# Fitting a helical minibinder to a DUF3576 domain-containing protein

A phenylalanine sits in a loop of our target, a DUF3576 domain-containing protein, and side chains from distant parts of the binder gather around it. Our binder is a three-helix miniprotein of 85 residues.

Target sequence: MRLRLAAAAAVAIILSGCTTTEEANTVIQSRWVGQPVEVFFTQYGPPVSEFPMASGNVLYTWRGGDKTRYIAPTYSTPTPAQTTTRTETKETKPGVTVTRTTTTGIYQPQPQMISPPRYEELFCELQITADPSQRIVAIRASNDTDGEGLSFSRCAEVLNAHPQR

Starting binder sequence: SMADEFYKVAERIMRAFVREFIKDKKLAEEAKRELKPILDKNREELAKRMEEAKTSSEKKKEFEKSVLKVAKALIKVIEEKMKQQ

In silico complex, binder last:
Amino acid sequence: MRLRLAAAAAVAIILSGCTTTEEANTVIQSRWVGQPVEVFFTQYGPPVSEFPMASGNVLYTWRGGDKTRYIAPTYSTPTPAQTTTRTETKETKPGVTVTRTTTTGIYQPQPQMISPPRYEELFCELQITADPSQRIVAIRASNDTDGEGLSFSRCAEVLNAHPQR
Amino acid sequence: SMADEFYKVAERIMRAFVREFIKDKKLAEEAKRELKPILDKNREELAKRMEEAKTSSEKKKEFEKSVLKVAKALIKVIEEKMKQQ
Repeated sequence: MRLRLAAAAAVAIILSGCTTTEEANTVIQSRWVGQPVEVFFTQYGPPVSEFPMASGNVLYTWRGGDKTRYIAPTYSTPTPAQTTTRTETKETKPGVTVTRTTTTGIYQPQPQMISPPRYEELFCELQITADPSQRIVAIRASNDTDGEGLSFSRCAEVLNAHPQR
Repeated sequence: SMADEFYKVAERIMRAFVREFIKDKKLAEEAKRELKPILDKNREELAKRMEEAKTSSEKKKEFEKSVLKVAKALIKVIEEKMKQQ
């Protein structure tokens, strides 16, 4: 039925964002090991540093996907005020009535802060080793934050490194 | 937190499904009242499994199973209301 198909699609979309750094590393390695490092930098930008090694290999540090995310505070949901209104009408004299309205209740509590506002820094940092022919022989996330929304890995987001389903 | 975002997304999706598949106004409100306890009851357990899933592929599979189990329970509520309209 259409409902079950829509639900399956929604779950698949939600779970596709749950890629861990370990899973992202596997995808990144399978995609990039053996390729020219220049292709990577042309697509994702230049490295932030390089370190020539005695073997003739070069260790590049690449960083990308930098974003500062604001996390708004969260508050408790206050219980709605409960009030009781009572109206009494009395005849105090012939032809004279007095109406008294009394409202009683519990005043509404203020929302209380459950978590404070904060800023989170999101980024993906890779260590990329290229051989003397400038081909990638090793690549991995050395420093990977959570991603936006439901993502466990900023590297997975930035490099679109999600395992196949 | 990630768990809070997950809960917000799940709630929005459930409201969208109720809106799309339950046209009777009274039944739609009943569905919302029945869906919320299911979400609330599972919130803490899903948050715990989510944190465990970040560091373990085995725990990630358990998290996915739990998400599917909760999703099936939520969809069942909507299906029952669809039968009544």

That phenylalanine is Phe152, and it meets the binder's Met2, Met50, Ala53 and Lys54. Binder helices 1 and 3 also lie against a hydrophobic target helix bearing Leu3, Ala7, Ile14 and Leu15. All structures and binding effects here are computed, not measured. Each round mutates the best design so far and is judged against it.

## The hydrophobic helix and the neighbouring loops

Problem 1. Is the I13L variant predicted to bind the target more tightly than the starting design?

Solution. No, predicted binding is essentially unchanged. Ile13, in binder helix 1, rests against the target's Ala10 and Ile14. Leucine is similarly greasy but branches differently and only grazes Ile14, so the closer fit seems dispensable. We keep isoleucine.

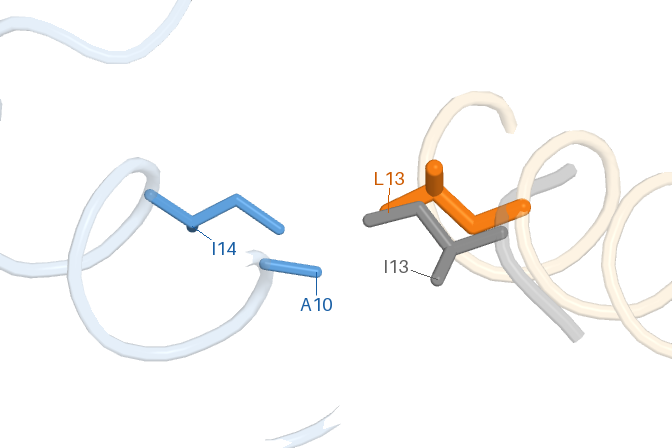
I13L beside target Ala10 and Ile14, with the old side chain gray, the new one orange and target residues blue. Throughout, dashed lines are the polar contacts of just the one model drawn; the text follows the consensus of the predictions, so the two can differ.

Problem 2. What do you think: does S57K push the modelled affinity up or down?

Solution. Neither, it seems. At this position in binder helix 3, neither serine nor lysine holds a lasting contact with the target, so the added charge apparently finds no partner. Serine stays.

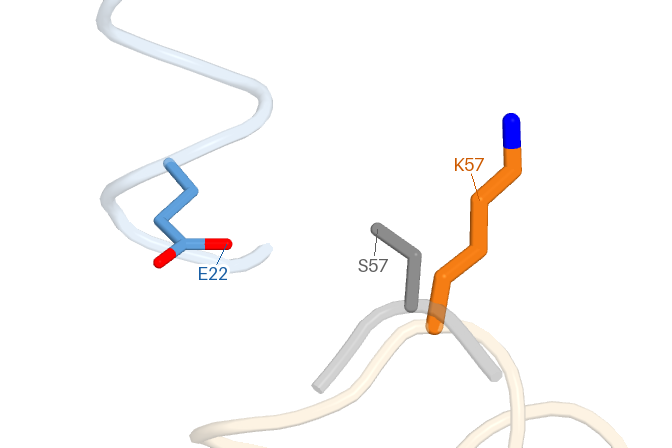
S57K with target Glu22.

Problem 3. Would you expect E5R+F6W to bind more weakly than the best design so far, or more strongly?

Solution. Probably neither; the predictions are roughly equal. In binder helix 1, Glu5 skims target Gly149 and Leu150, whereas arginine hydrogen-bonds to the Gly149 backbone but approaches the target's positive Arg69. Tryptophan keeps Phe6's contacts with target Ile14 and Leu150 and adds Leu15 and Cys18. Elsewhere, contacts with target Ser151 and Ala10 lapse. Gains and costs may cancel, and neither mutation is kept.

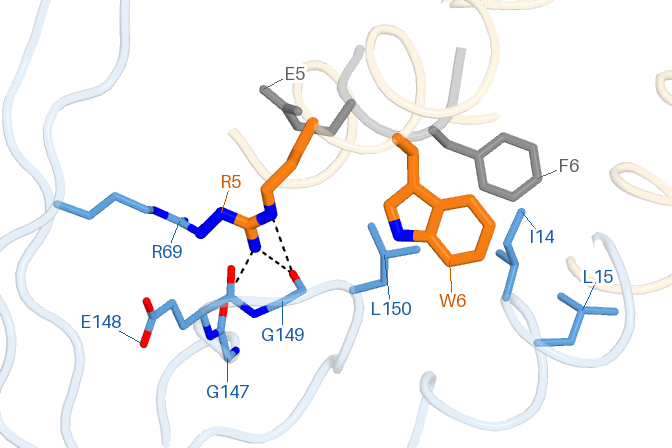
E5R+F6W among target residues including Ile14, Leu15, Arg69, Gly149 and Leu150.

Problem 4. Does F21E tighten predicted binding?

Solution. No, it stays much the same. Phe21, in binder helix 1, leans on target Arg2 and Leu3, while glutamate hardly reaches Leu3. Binder Val67 and Met82 also lose contacts, though Glu79 settles against target Arg4. The contacts do not clearly explain this tolerance. Phenylalanine remains.

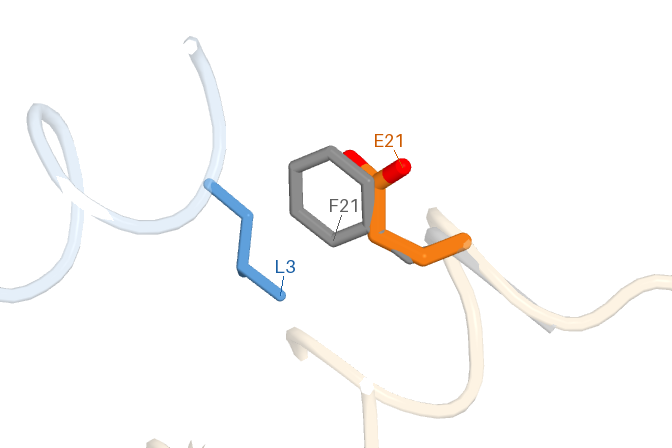
F21E near target Leu3, with the old binder laid onto the new pose.

Problem 5. Which way would you say K54H moves the computed affinity?

Solution. Down. Lys54, in a binder loop, touches target Phe152 and forms a salt bridge with Asp146. Histidine keeps the ring contact but loses the bridge, probably because it is shorter and mostly uncharged. That loss plausibly explains the drop, and we retain lysine.

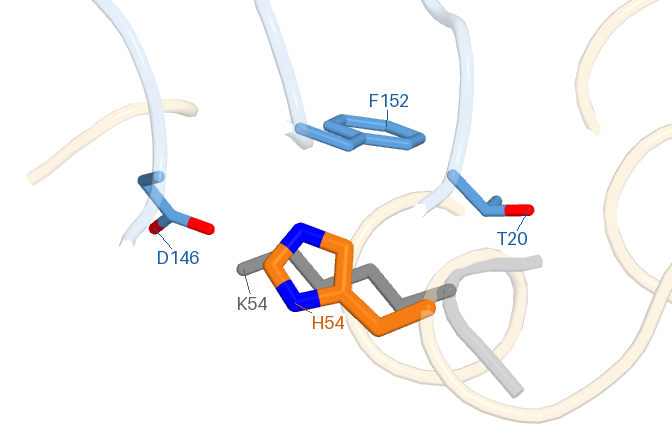
K54H with target Thr20, Asp146 and Phe152.

Problem 6. Would V9A bind more weakly or more strongly in the model?

Solution. About equally. Val9, in binder helix 1, nestles against target Ile14 and Leu150, while the smaller alanine only brushes Leu150. As in round 1, loosening this helix's hold on target Ile14 seems to cost little. The starting design stands.

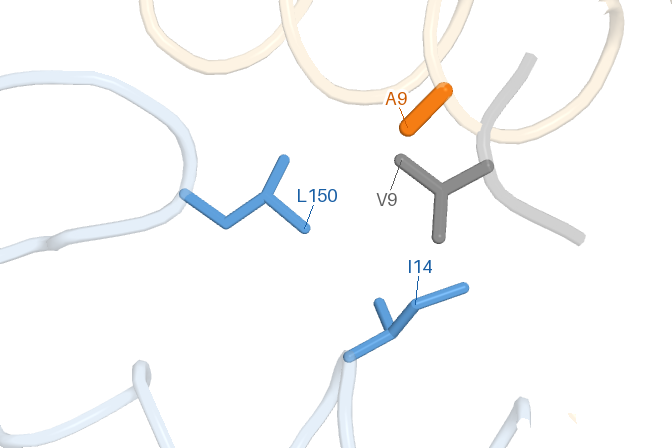
V9A beside target Ile14 and Leu150.

Problem 7. Is E51K+I75V predicted to bind more tightly than the best design so far?

Solution. Yes, and both mutations carry forward. Position 51, in binder helix 2, has no persistent target contact with either charge. In helix 3, Ile75 touches target Leu3 and Ala7, and the shorter valine lets go of Ala7. Meanwhile binder Ser56 comes against target Thr20 and Thr21, hydrogen-bonding to the latter's backbone, as binder Phe6 and Ile13 give up contacts. The binder may be reseating itself, but we cannot credit either mutation alone.

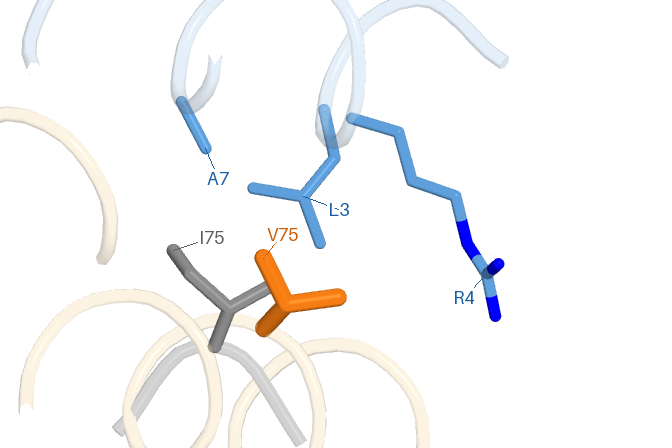
I75V with target Leu3, Arg4 and Ala7, the old binder laid onto the new pose.

## The target's strands and the wider interface

Problem 8. Your opinion, please: does R43Y send predicted affinity up or down?

Solution. Up. Arg43, in binder helix 2, only skims the target's strand residues Thr74, Ile114 and Ser115. Tyrosine lies against them and hydrogen-bonds to Ser115; a rigid ring with a hydroxyl seems to suit this partly greasy, partly polar patch. Binder Tyr7 also meets target Thr74, and binder Asp4 and Asp40 gain hydrogen bonds to target Thr74 and Ser76, respectively. We adopt R43Y.

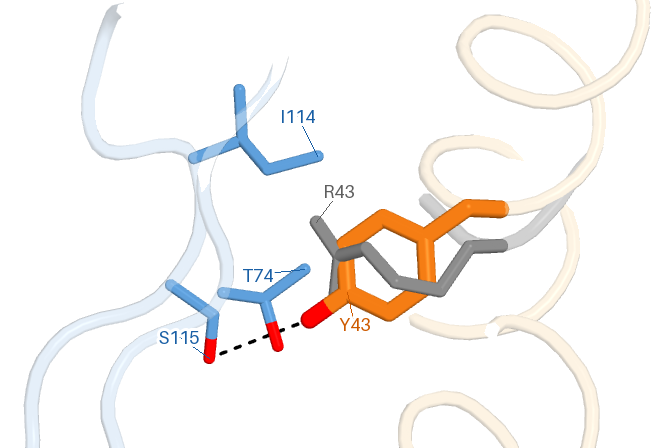
R43Y with target Thr74, Ile114 and Ser115.

Problem 9. Should we expect weaker or stronger binding from F63W+E79W?

Solution. Weaker, most likely. Both sit in binder helix 3. Phe63 contacts the target's Ile14, Leu15, Cys18, Leu150 and Phe152, and the bulkier tryptophan loses Leu150. Trp79 still touches target Leu3 but cannot make glutamate's salt bridge with Arg4. Binder Ser1 and Asp4 lose hydrogen bonds too, although helix 2 gains contacts. Either mutation could be responsible, and both are dropped.

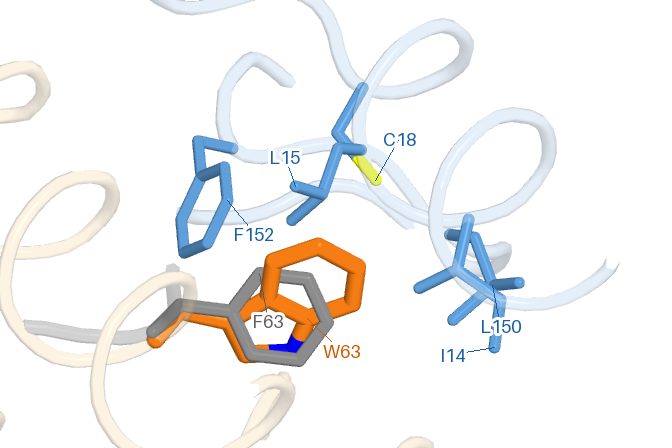
F63W among target Ile14, Leu15, Cys18, Leu150 and Phe152.

Problem 10. Does R33M+S56L give tighter modelled binding?

Solution. No; it is predicted to be far weaker. In binder helix 2, methionine reaches target Pro80, where Arg33 has no stable partner. In helix 3, Ser56 tucks against target Thr20 and Thr21 and hydrogen-bonds to the backbones of Thr21 and Phe152. Leucine, larger and without a hydroxyl, merely touches Thr21. Losing those bonds is a plausible cause, but the mutations are not tested separately and other contacts shift too. We keep neither.

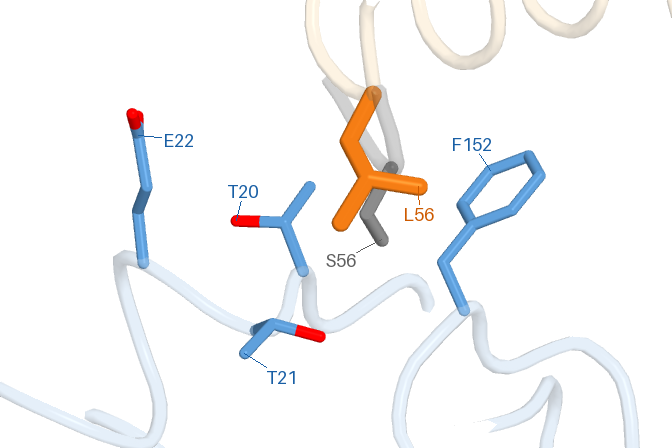
S56L with target Thr20, Thr21, Glu22 and Phe152.

## Binder helix 2 and the loop after it

Problem 11. Would you guess that K25P raises or lowers computed affinity?

Solution. Neither, apparently. Neither lysine nor proline engages the target from this spot in binder helix 2. Proline can disrupt a helix, but no penalty shows here. Lysine stays.

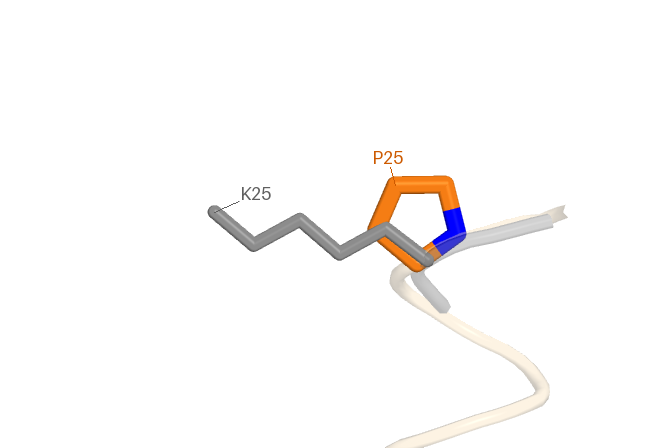
K25P, with no target residue close enough to draw.

Problem 12. Would T55S weaken or strengthen predicted binding?

Solution. The two come out roughly level. Threonine and serine both just graze target Glu22 from this binder loop, so the extra methyl group seems unimportant. We leave threonine in place.

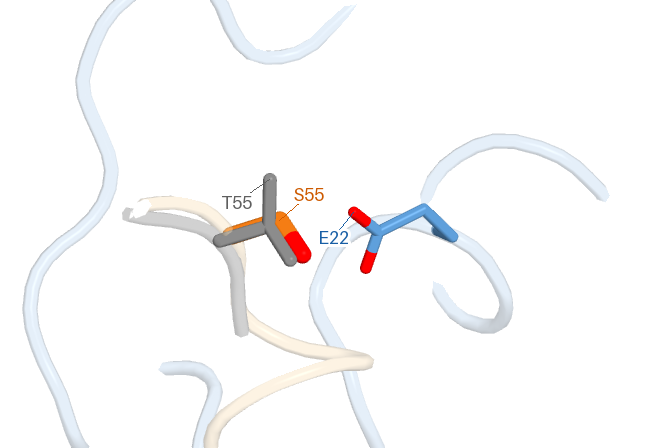
T55S beside target Glu22.

Problem 13. Is K36S expected to bind more tightly than the best design so far?

Solution. No, the prediction is essentially unchanged. Lys36, in binder helix 2, brushes target Ser76 and Thr77, while serine sits more snugly against Thr77. Binder Tyr7 gains a hydrogen bond to the target's Tyr75 backbone, but binder Asp40 loses its bond to Ser76. It looks like an even trade, and is not adopted.

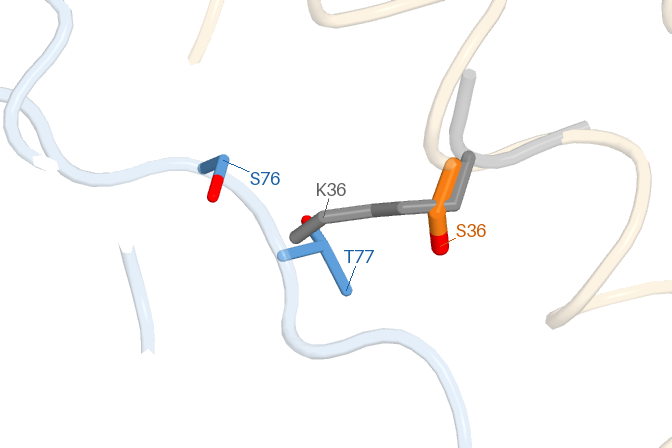
K36S with target Ser76 and Thr77.

Problem 14. In your view, does Y43Q push modelled affinity up or down?

Solution. Down. Glutamine gives up binder Tyr43's hold on target Thr74, Ile114 and Ser115, and polar contacts elsewhere lapse too. Glutamine and arginine can both form hydrogen bonds, yet both trail tyrosine, suggesting that the ring's shape matters. Tyrosine stays.

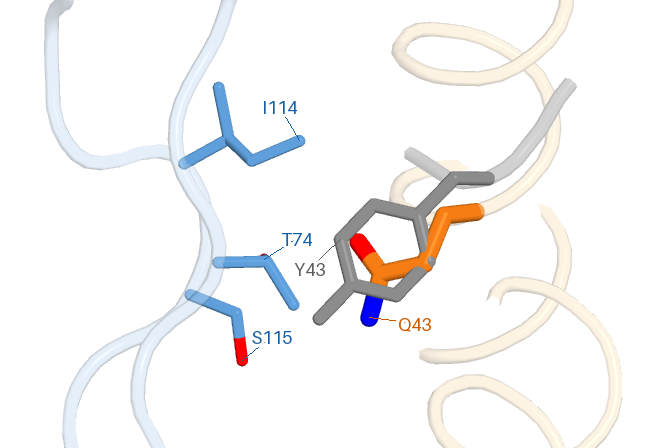
Y43Q with target Thr74, Ile114 and Ser115.

## Around the target's Leu3

Problem 15. Would you predict weaker or stronger binding for R12A+F17L?

Solution. Probably neither. In binder helix 1, position 12 has no regular target partner before or after. Phe17 covers target Leu3, Ala6 and Ala7, while leucine keeps only Leu3, which may be enough. The pair is not carried forward.

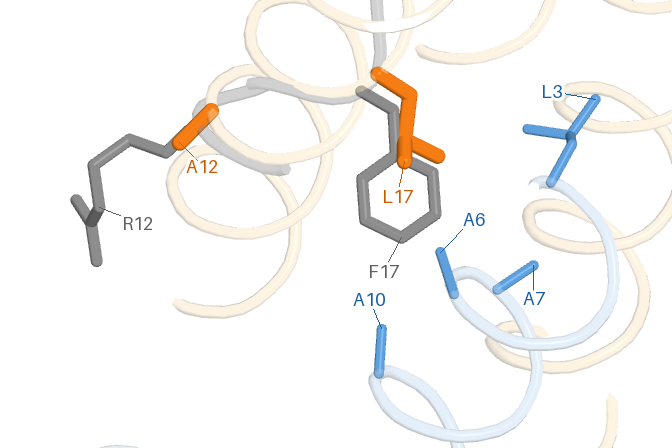
R12A+F17L with target Leu3, Ala6, Ala7 and Ala10.

Problem 16. Does M82Y bind more tightly in the model?

Solution. No, about the same. Met82, in binder helix 3, scarcely reaches target Leu3, and tyrosine finds no lasting contact. The hydrogen bonds from binder Asp4 and Asp40 vanish without evident cost, hinting that they are secondary. Methionine remains.

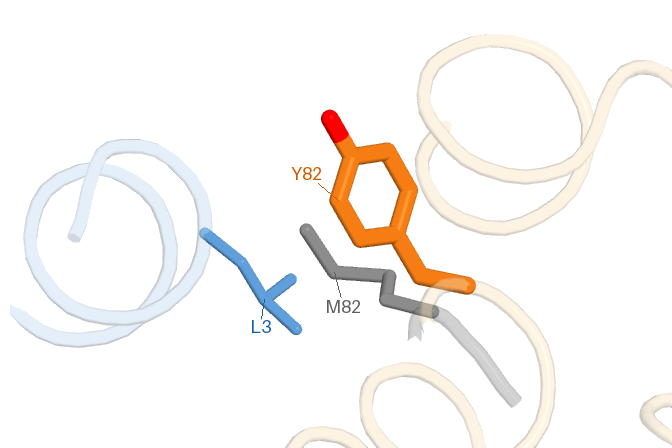
M82Y near target Leu3.

## What this target wants

The best design overall comes from round 8 and carries R43Y+E51K+I75V. It is predicted to bind far better than the start, with a confidently modelled interface.

Final binder sequence: SMADEFYKVAERIMRAFVREFIKDKKLAEEAKRELKPILDKNYEELAKRMKEAKTSSEKKKEFEKSVLKVAKALVKVIEEKMKQQ

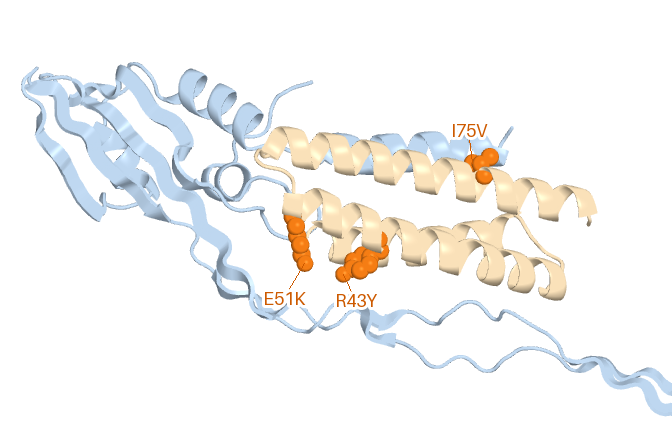
The final complex, with the target pale blue, the binder pale orange and the side chains of R43Y+E51K+I75V as orange spheres.

The predictions favor a binder that engages the target's helix, loops and strands together. The clearest preference is at binder position 43, for an aromatic ring with a hydroxyl against target Thr74, Ile114 and Ser115. Lysine is preferred to histidine at binder position 54, although in the final model it is Lys59 that pairs with target Asp146.

Paired mutations suggest, less firmly, a small hydrogen-bonding residue at binder position 56, phenylalanine at 63 between the target's helix and Phe152, and an acid at 79 facing target Arg4. Binder Lys51 and Val75 are supported only as a pair.

The hydrophobic positions tested along binder helix 1 tolerate change but yield no predicted gain. What the predictions discourage is putting a flexible polar side chain at 43, or trading well-placed salt bridges and hydrogen bonds to the target's backbone for bulk.